User: The target is the nitrogen assimilation regulatory protein from Fundidesulfovibrio, and the binder is an antibody Fv.

Target: MATAASNPPTVILADRNRHIRELLAREFAREGYAVKGCGLGREAALLAAAEGDILVVDGELPDMDAGRVVSEVRRVRPGLPVAVYAHEEDEARPCLGQPMVFYVPKRDDPAGLVKAVLEALRARPTGPAG

Starting design: VH: EVQLVESGGGLVQPGGSLRLSCAASGFSFSLMEIHWVRQAPGKGLEWVGWIFFYDGYTDYADSVKGRFTISADTSKNTAYLQMNSLRAEDTAVYYCARLPPRRDYWGQGTLVTVSS VL: DIQMTQSPSSLSASVGDRVTITCRASQDIDDVVAWYQQKPGKAPKLLIYSADKLKSGVPSRFSGSGSGTDFTLTISSLQPEDFATYYCQQEYEDSGTFGQGTKVEIK

Predicted complex (target, then binder):
Amino acid sequence: MATAASNPPTVILADRNRHIRELLAREFAREGYAVKGCGLGREAALLAAAEGDILVVDGELPDMDAGRVVSEVRRVRPGLPVAVYAHEEDEARPCLGQPMVFYVPKRDDPAGLVKAVLEALRARPTGPAG
Amino acid sequence: EVQLVESGGGLVQPGGSLRLSCAASGFSFSLMEIHWVRQAPGKGLEWVGWIFFYDGYTDYADSVKGRFTISADTSKNTAYLQMNSLRAEDTAVYYCARLPPRRDYWGQGTLVTVSS
Amino acid sequence: DIQMTQSPSSLSASVGDRVTITCRASQDIDDVVAWYQQKPGKAPKLLIYSADKLKSGVPSRFSGSGSGTDFTLTISSLQPEDFATYYCQQEYEDSGTFGQGTKVEIK
Repeated sequence: MATAASNPPTVILADRNRHIRELLAREFAREGYAVKGCGLGREAALLAAAEGDILVVDGELPDMDAGRVVSEVRRVRPGLPVAVYAHEEDEARPCLGQPMVFYVPKRDDPAGLVKAVLEALRARPTGPAG
Repeated sequence: EVQLVESGGGLVQPGGSLRLSCAASGFSFSLMEIHWVRQAPGKGLEWVGWIFFYDGYTDYADSVKGRFTISADTSKNTAYLQMNSLRAEDTAVYYCARLPPRRDYWGQGTLVTVSS
Repeated sequence: DIQMTQSPSSLSASVGDRVTITCRASQDIDDVVAWYQQKPGKAPKLLIYSADKLKSGVPSRFSGSGSGTDFTLTISSLQPEDFATYYCQQEYEDSGTFGQGTKVEIK
């Protein structure tokens, strides 16, 4: 049986701001996504290593930067798409050289993040034959 | 880069009102928060409240709840602190700040003096 | 609300002294604590985040420790420019509550 559009993808969402996490979780849920949220980079690394179809990680978590989170996840899941959600591209720059890592500016409407995640999941399998 | 400039401070009588402005540059209205933090003369830092620009969500310290209102005007990239029913203990330098976990951006502060 | 209780409220020290400032949270906040330095007439500046991580450019004589409810800022060898007021802040909730501050004065 085909599982494509009928299986909701799971978003691992890391942002220290609880209000932002709750707002984004509602936006993703409206689009049919399952969301697992966390406020710390070490929690994000553990969750994303074990589950989820995409990691959405804030550029500046209280305990570690996004590059370190990506590095830890890549040891176990080298092909997991990652959206680095940050106000400045420089916050994402350390990890943008890796395949399947995208910068999404926080300056944009949250709908822009949801669209970027949807596009990343539709482009599966992975990006360039990296 | 975010740059913050407060304005609107001054002398006001007890029971009066005053509106402070925090003009931001390098700032989008999306998923950004601005905090107001005050410091009474010779005293410590006191968090006053914050606004999340996208949906206008606000929260306040108990000491100002019901008297202060934070708002934003996206067309001017500006946050406001409306202070009503002012009391002598509200005398302070008021900072607006963006306080992401590993960075801090502060304005220069604006002095509010509540005195007869 | 999460309360942050700093100790001591002030201390006197000489250049070269080891200075220790403590901060206690009213609930478990993991390691999500920042430390700020403030000099008279200036806005505060971030020194330490995540309890023990130095912000870029902060001298290595500053260190932080702790998790859960008890946190410490240490200056291993006090320098003339370190006479200032220091604040802890919880970053666990967006309310961002500060401790009451510790003034470090020259003896």

What is the site like?

Reply: Its loops and helices mix charged residues, such as R16, R42 and E60, with nonpolar ones, such as I20 and P62. Antibody residues carry HC or LC for heavy or light chain, and unprefixed residues are the target's. Numbering is sequential along each chain rather than by an antibody scheme. All structures here are modeled, so every binding effect is a prediction.

User: Would LC D94Y disrupt binding?

Reply: No, predicted binding looks undisturbed. The CDR-L3 aspartate forms a salt bridge with R16 and rests against N17. Tyrosine lies against both, perhaps offsetting the lost charge pair. The starting design remains the incumbent, the best so far.

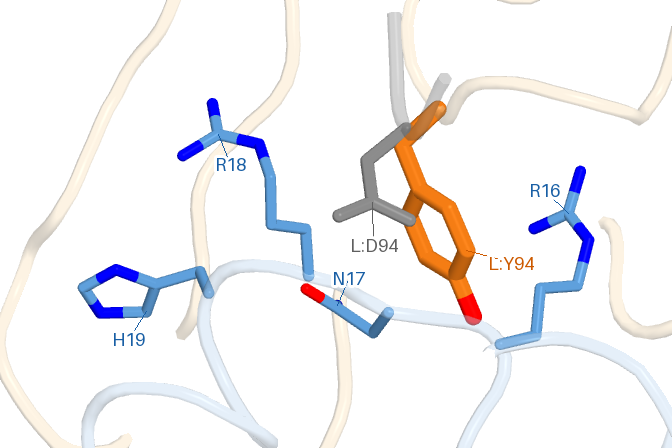
LC D94Y near R16, N17, R18 and H19, with the old side chain gray, the new one orange and target residues blue. The close-ups each come from a single predicted structure, whose polar contacts are dashed; the text follows the consensus of the predictions, so the two can differ.

User: Does LC D31G/E91N weaken or strengthen the grip?

Reply: It strengthens the predicted grip and becomes the incumbent. Glycine in CDR-L1 gives up a salt bridge with R42, while neighboring LC D30 gains contact with L40. LC position 91 only grazes R16 before and after. These contacts don't readily explain the gain, and neither substitution can be credited alone.

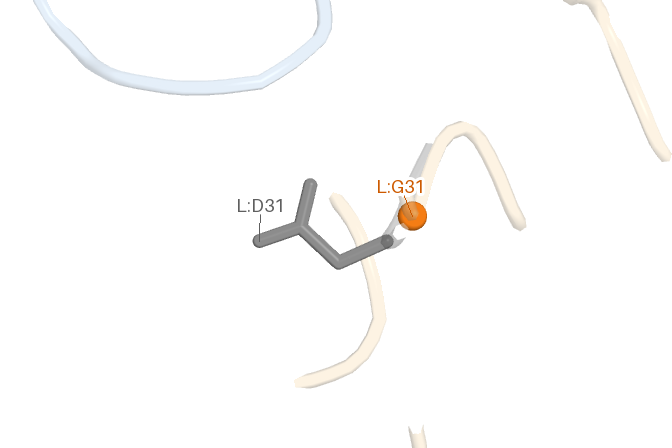
LC D31G, with the old binder laid onto the new pose and no target residue close enough to draw.

User: Is HC Y54F worse at binding than the incumbent?

Reply: No, they're predicted to be comparable, so tyrosine stays. Without its hydroxyl, the CDR-H2 ring keeps P110 and trades L23 for D109, while nearby CDR-H1 contacts shift. The hydroxyl seems dispensable.

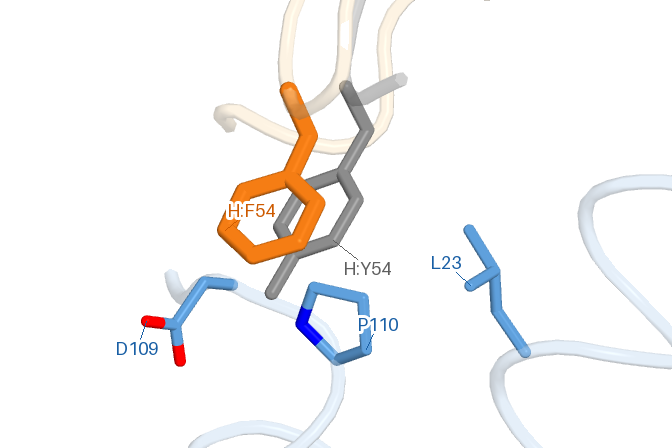
HC Y54F with L23, D109 and P110.

User: Would HC P100R disrupt binding?

Reply: No, it enhances predicted binding and is carried forward. The CDR-H3 proline has no stable target contact, whereas arginine forms salt bridges with D58 and E60. Pairing with these acids probably outweighs the nearby positive charge of K106. The backbone of LC N91 also gains a hydrogen bond to R16.

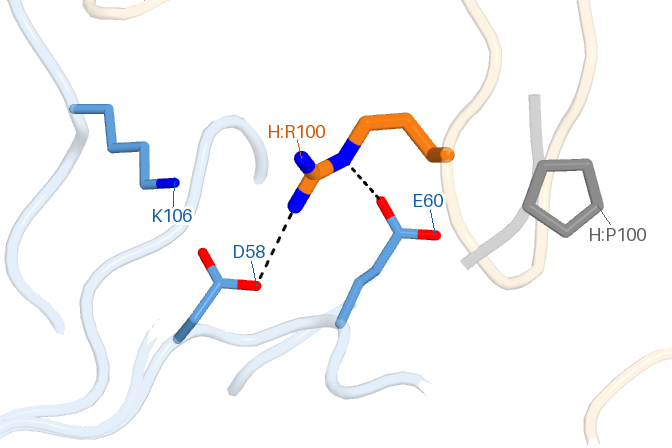
HC P100R with D58, E60 and K106.

User: Does LC E93S loosen or tighten the hold?

Reply: Neither, the modeled hold is essentially unchanged, and the incumbent stands. Both side chains merely brush R16 from CDR-L3, which suggests that this charge contributes little.

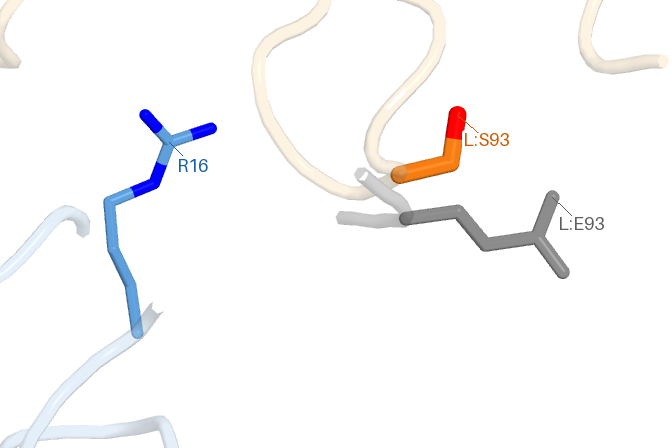
LC E93S beside R16.

User: Does HC S30Y/R103Y bind less well than the incumbent?

Reply: No, the predictions are similar, and neither substitution is kept. In CDR-H1, tyrosine settles against D108, which serine only skims. In CDR-H3, a salt bridge with D90 gives way to packing against E60 and E91 and a backbone hydrogen bond to E60. The light chain gains contacts while HC R98 loses its hydrogen bond to H87, so the changes may cancel.

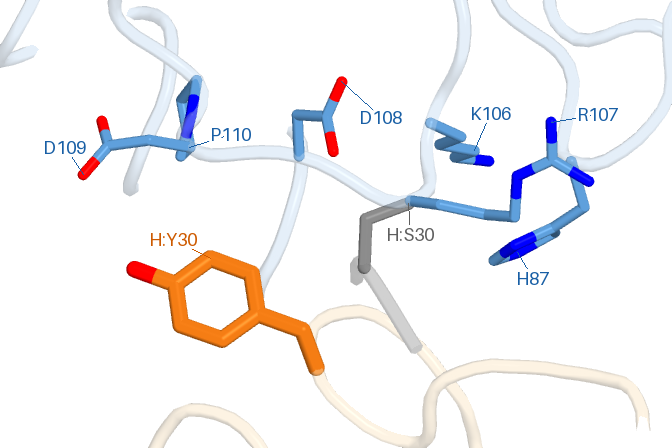
HC S30Y near H87, K106, R107 and D108.

User: Would HC W50L disrupt binding?

Reply: No, computed binding holds level, and the incumbent stays. The CDR-H2 tryptophan lies against N17 and H19, while the smaller leucine keeps neither contact. Either that packing matters little or rearranged CDR-H3 contacts compensate, with HC R100 exchanging D58 for E91.

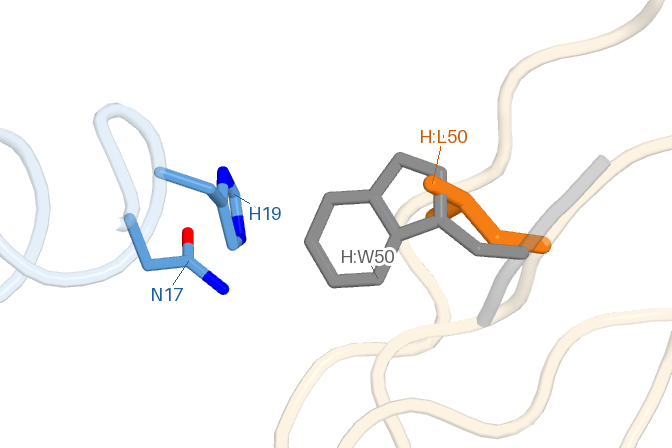
HC W50L with N17 and H19.

User: Does HC Y57N/P101L weaken or strengthen the grip?

Reply: It weakens the predicted grip, so both are dropped. Asparagine still meets H19, and leucine keeps proline's partners E60, L61 and P62. Although some contacts form elsewhere, HC D55 loses its hydrogen bond to H19, HC L31 its contact with Y85, and HC R100 its packing against E60. The pair may unsettle its neighbors, but neither substitution is isolated.

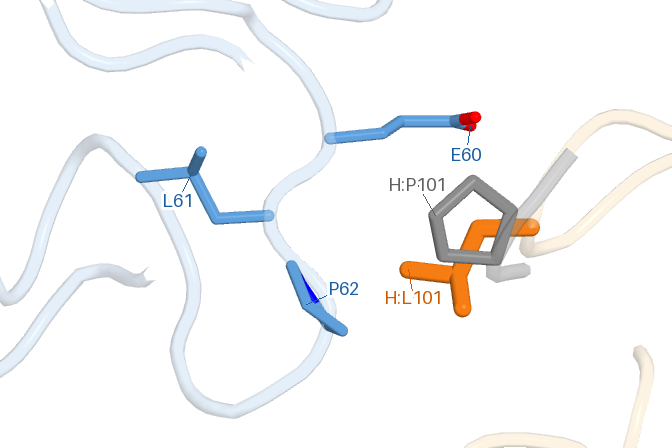
HC P101L with E60, L61 and P62.

User: Is HC P101V worse than the incumbent?

Reply: No, predicted binding is comparable, and proline stays. Valine covers the same E60, L61 and P62 and adds a backbone hydrogen bond to E60. Proline's ring thus appears unnecessary, though this doesn't establish that leucine causes the previous design's loss.

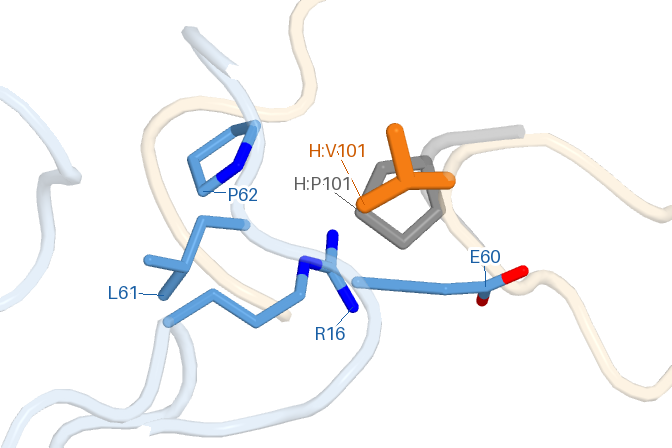
HC P101V with R16, E60, L61 and P62.

User: Would HC W50L/Y57H disrupt binding?

Reply: No, modeled binding looks undisturbed, and the incumbent holds. Leucine again gives up N17 and H19, while histidine preserves tyrosine's contact with H19. A new hydrogen bond from HC E33 to N17 may help compensate.

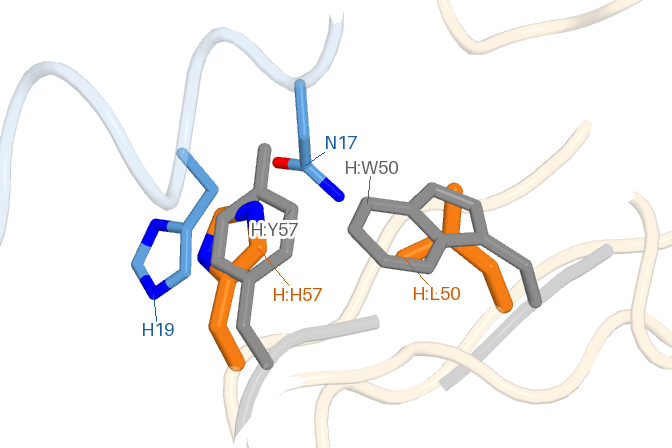
HC W50L/Y57H with N17 and H19.

User: Does HC S28T weaken or strengthen the hold?

Reply: Neither, the prediction is about the same, so serine stays. It has no lasting target contact, and threonine only grazes R107, so the extra methyl group probably finds little to do at this edge of CDR-H1.

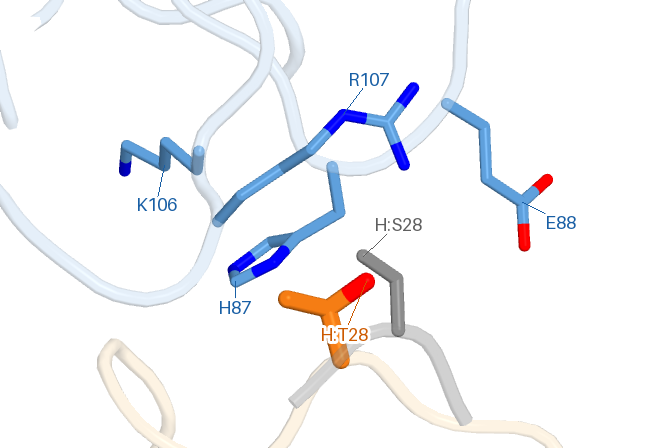
HC S28T near H87, E88, K106 and R107.

User: Is HC R100D/LC N91E worse than the incumbent?

Reply: Yes, predicted binding is worse, and neither is kept. Aspartate forfeits the salt bridges with D58 and E60 and puts negative charge near E60 and E91. LC position 91 loses its backbone hydrogen bond to R16. Repulsion is a plausible cause, consistent with arginine's earlier benefit, but the LC substitution may contribute.

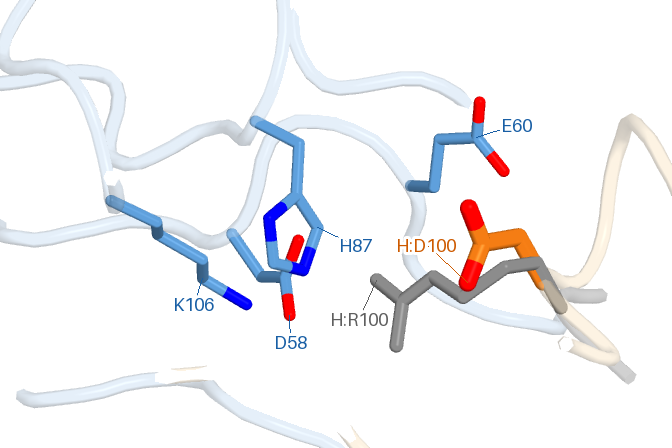
HC R100D with D58, E60, H87 and K106.

User: Would HC S30T disrupt binding?

Reply: No, binding is expected to stay similar, leaving the incumbent in place. Serine lightly touches K106, R107 and D108, and threonine just the last two. As with tyrosine here, added bulk brings no evident benefit.

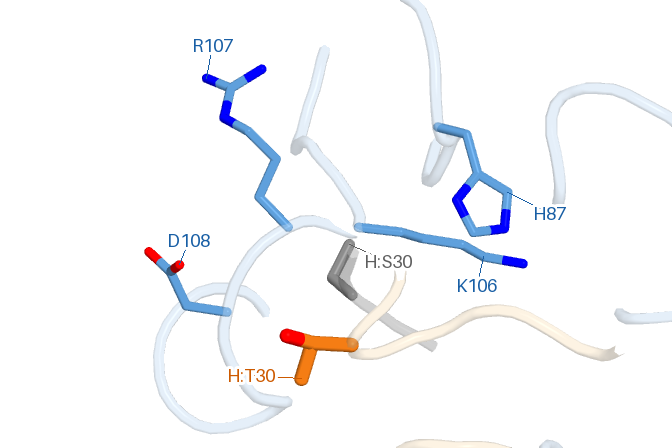
HC S30T with H87, K106, R107 and D108.

User: Does LC D94E loosen or tighten the grip?

Reply: Neither, the computed grip is essentially unchanged, so aspartate stays. In the incumbent it only skims R16, N17 and R18. The longer glutamate forms a salt bridge with R18, but HC R100 loses its own with E60, possibly an even trade.

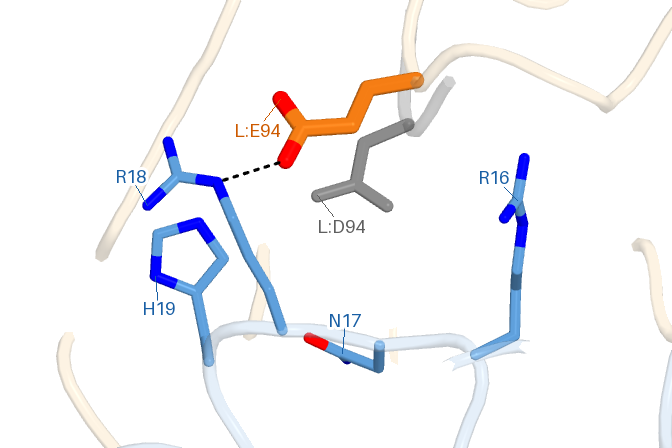
LC D94E with R16, N17, R18 and H19.

User: Is HC L31F worse at binding than the incumbent?

Reply: No, it's predicted to be better and becomes the incumbent. The CDR-H1 leucine contacts Y85 and K106, with a backbone hydrogen bond to H87. Phenylalanine keeps these, reaches I20, L23, L24 and P110, and adds a backbone-to-backbone hydrogen bond with R107. Its larger ring seems to fill a hydrophobic pocket that leucine only partly occupies.

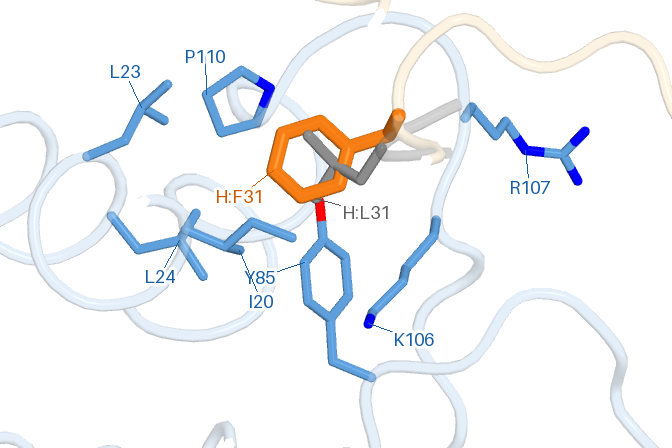
HC L31F with I20, L23, L24, Y85, K106, R107 and P110.

User: Which design is best overall?

Reply: The one combining HC L31F/P100R with LC D31G/E91N, which is predicted to bind far better than the start.

Final design: VH: EVQLVESGGGLVQPGGSLRLSCAASGFSFSFMEIHWVRQAPGKGLEWVGWIFFYDGYTDYADSVKGRFTISADTSKNTAYLQMNSLRAEDTAVYYCARLRPRRDYWGQGTLVTVSS VL: DIQMTQSPSSLSASVGDRVTITCRASQDIDGVVAWYQQKPGKAPKLLIYSADKLKSGVPSRFSGSGSGTDFTLTISSLQPEDFATYYCQQNYEDSGTFGQGTKVEIK

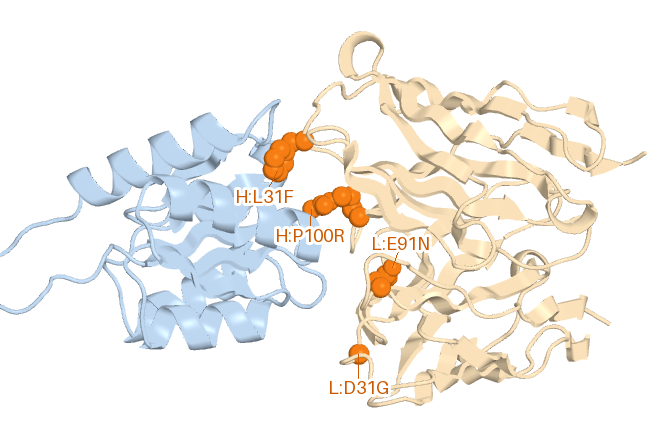
The whole final complex, with the target pale blue, the binder pale orange and side chains that differ from the start as orange spheres.

User: What does this target want from a binder?

Reply: The predictions favor a large hydrophobic ring at HC 31, facing I20, L23, L24 and Y85, and a long, positively charged side chain at HC 100, facing D58 and E60. They also favor LC G31 with LC N91 over the original acids, though only as a pair.

Around these, CDR-H2 aromatics cover H19, L23 and P110, and a compact proline or valine at HC 101 suits L61 and P62. The substitutions tried at HC 28, 30, 50 and 54 and LC 93 and 94 make little predicted difference. The combinations to avoid, by these predictions, are HC Y57N/P101L and acids at both HC 100 and LC 91.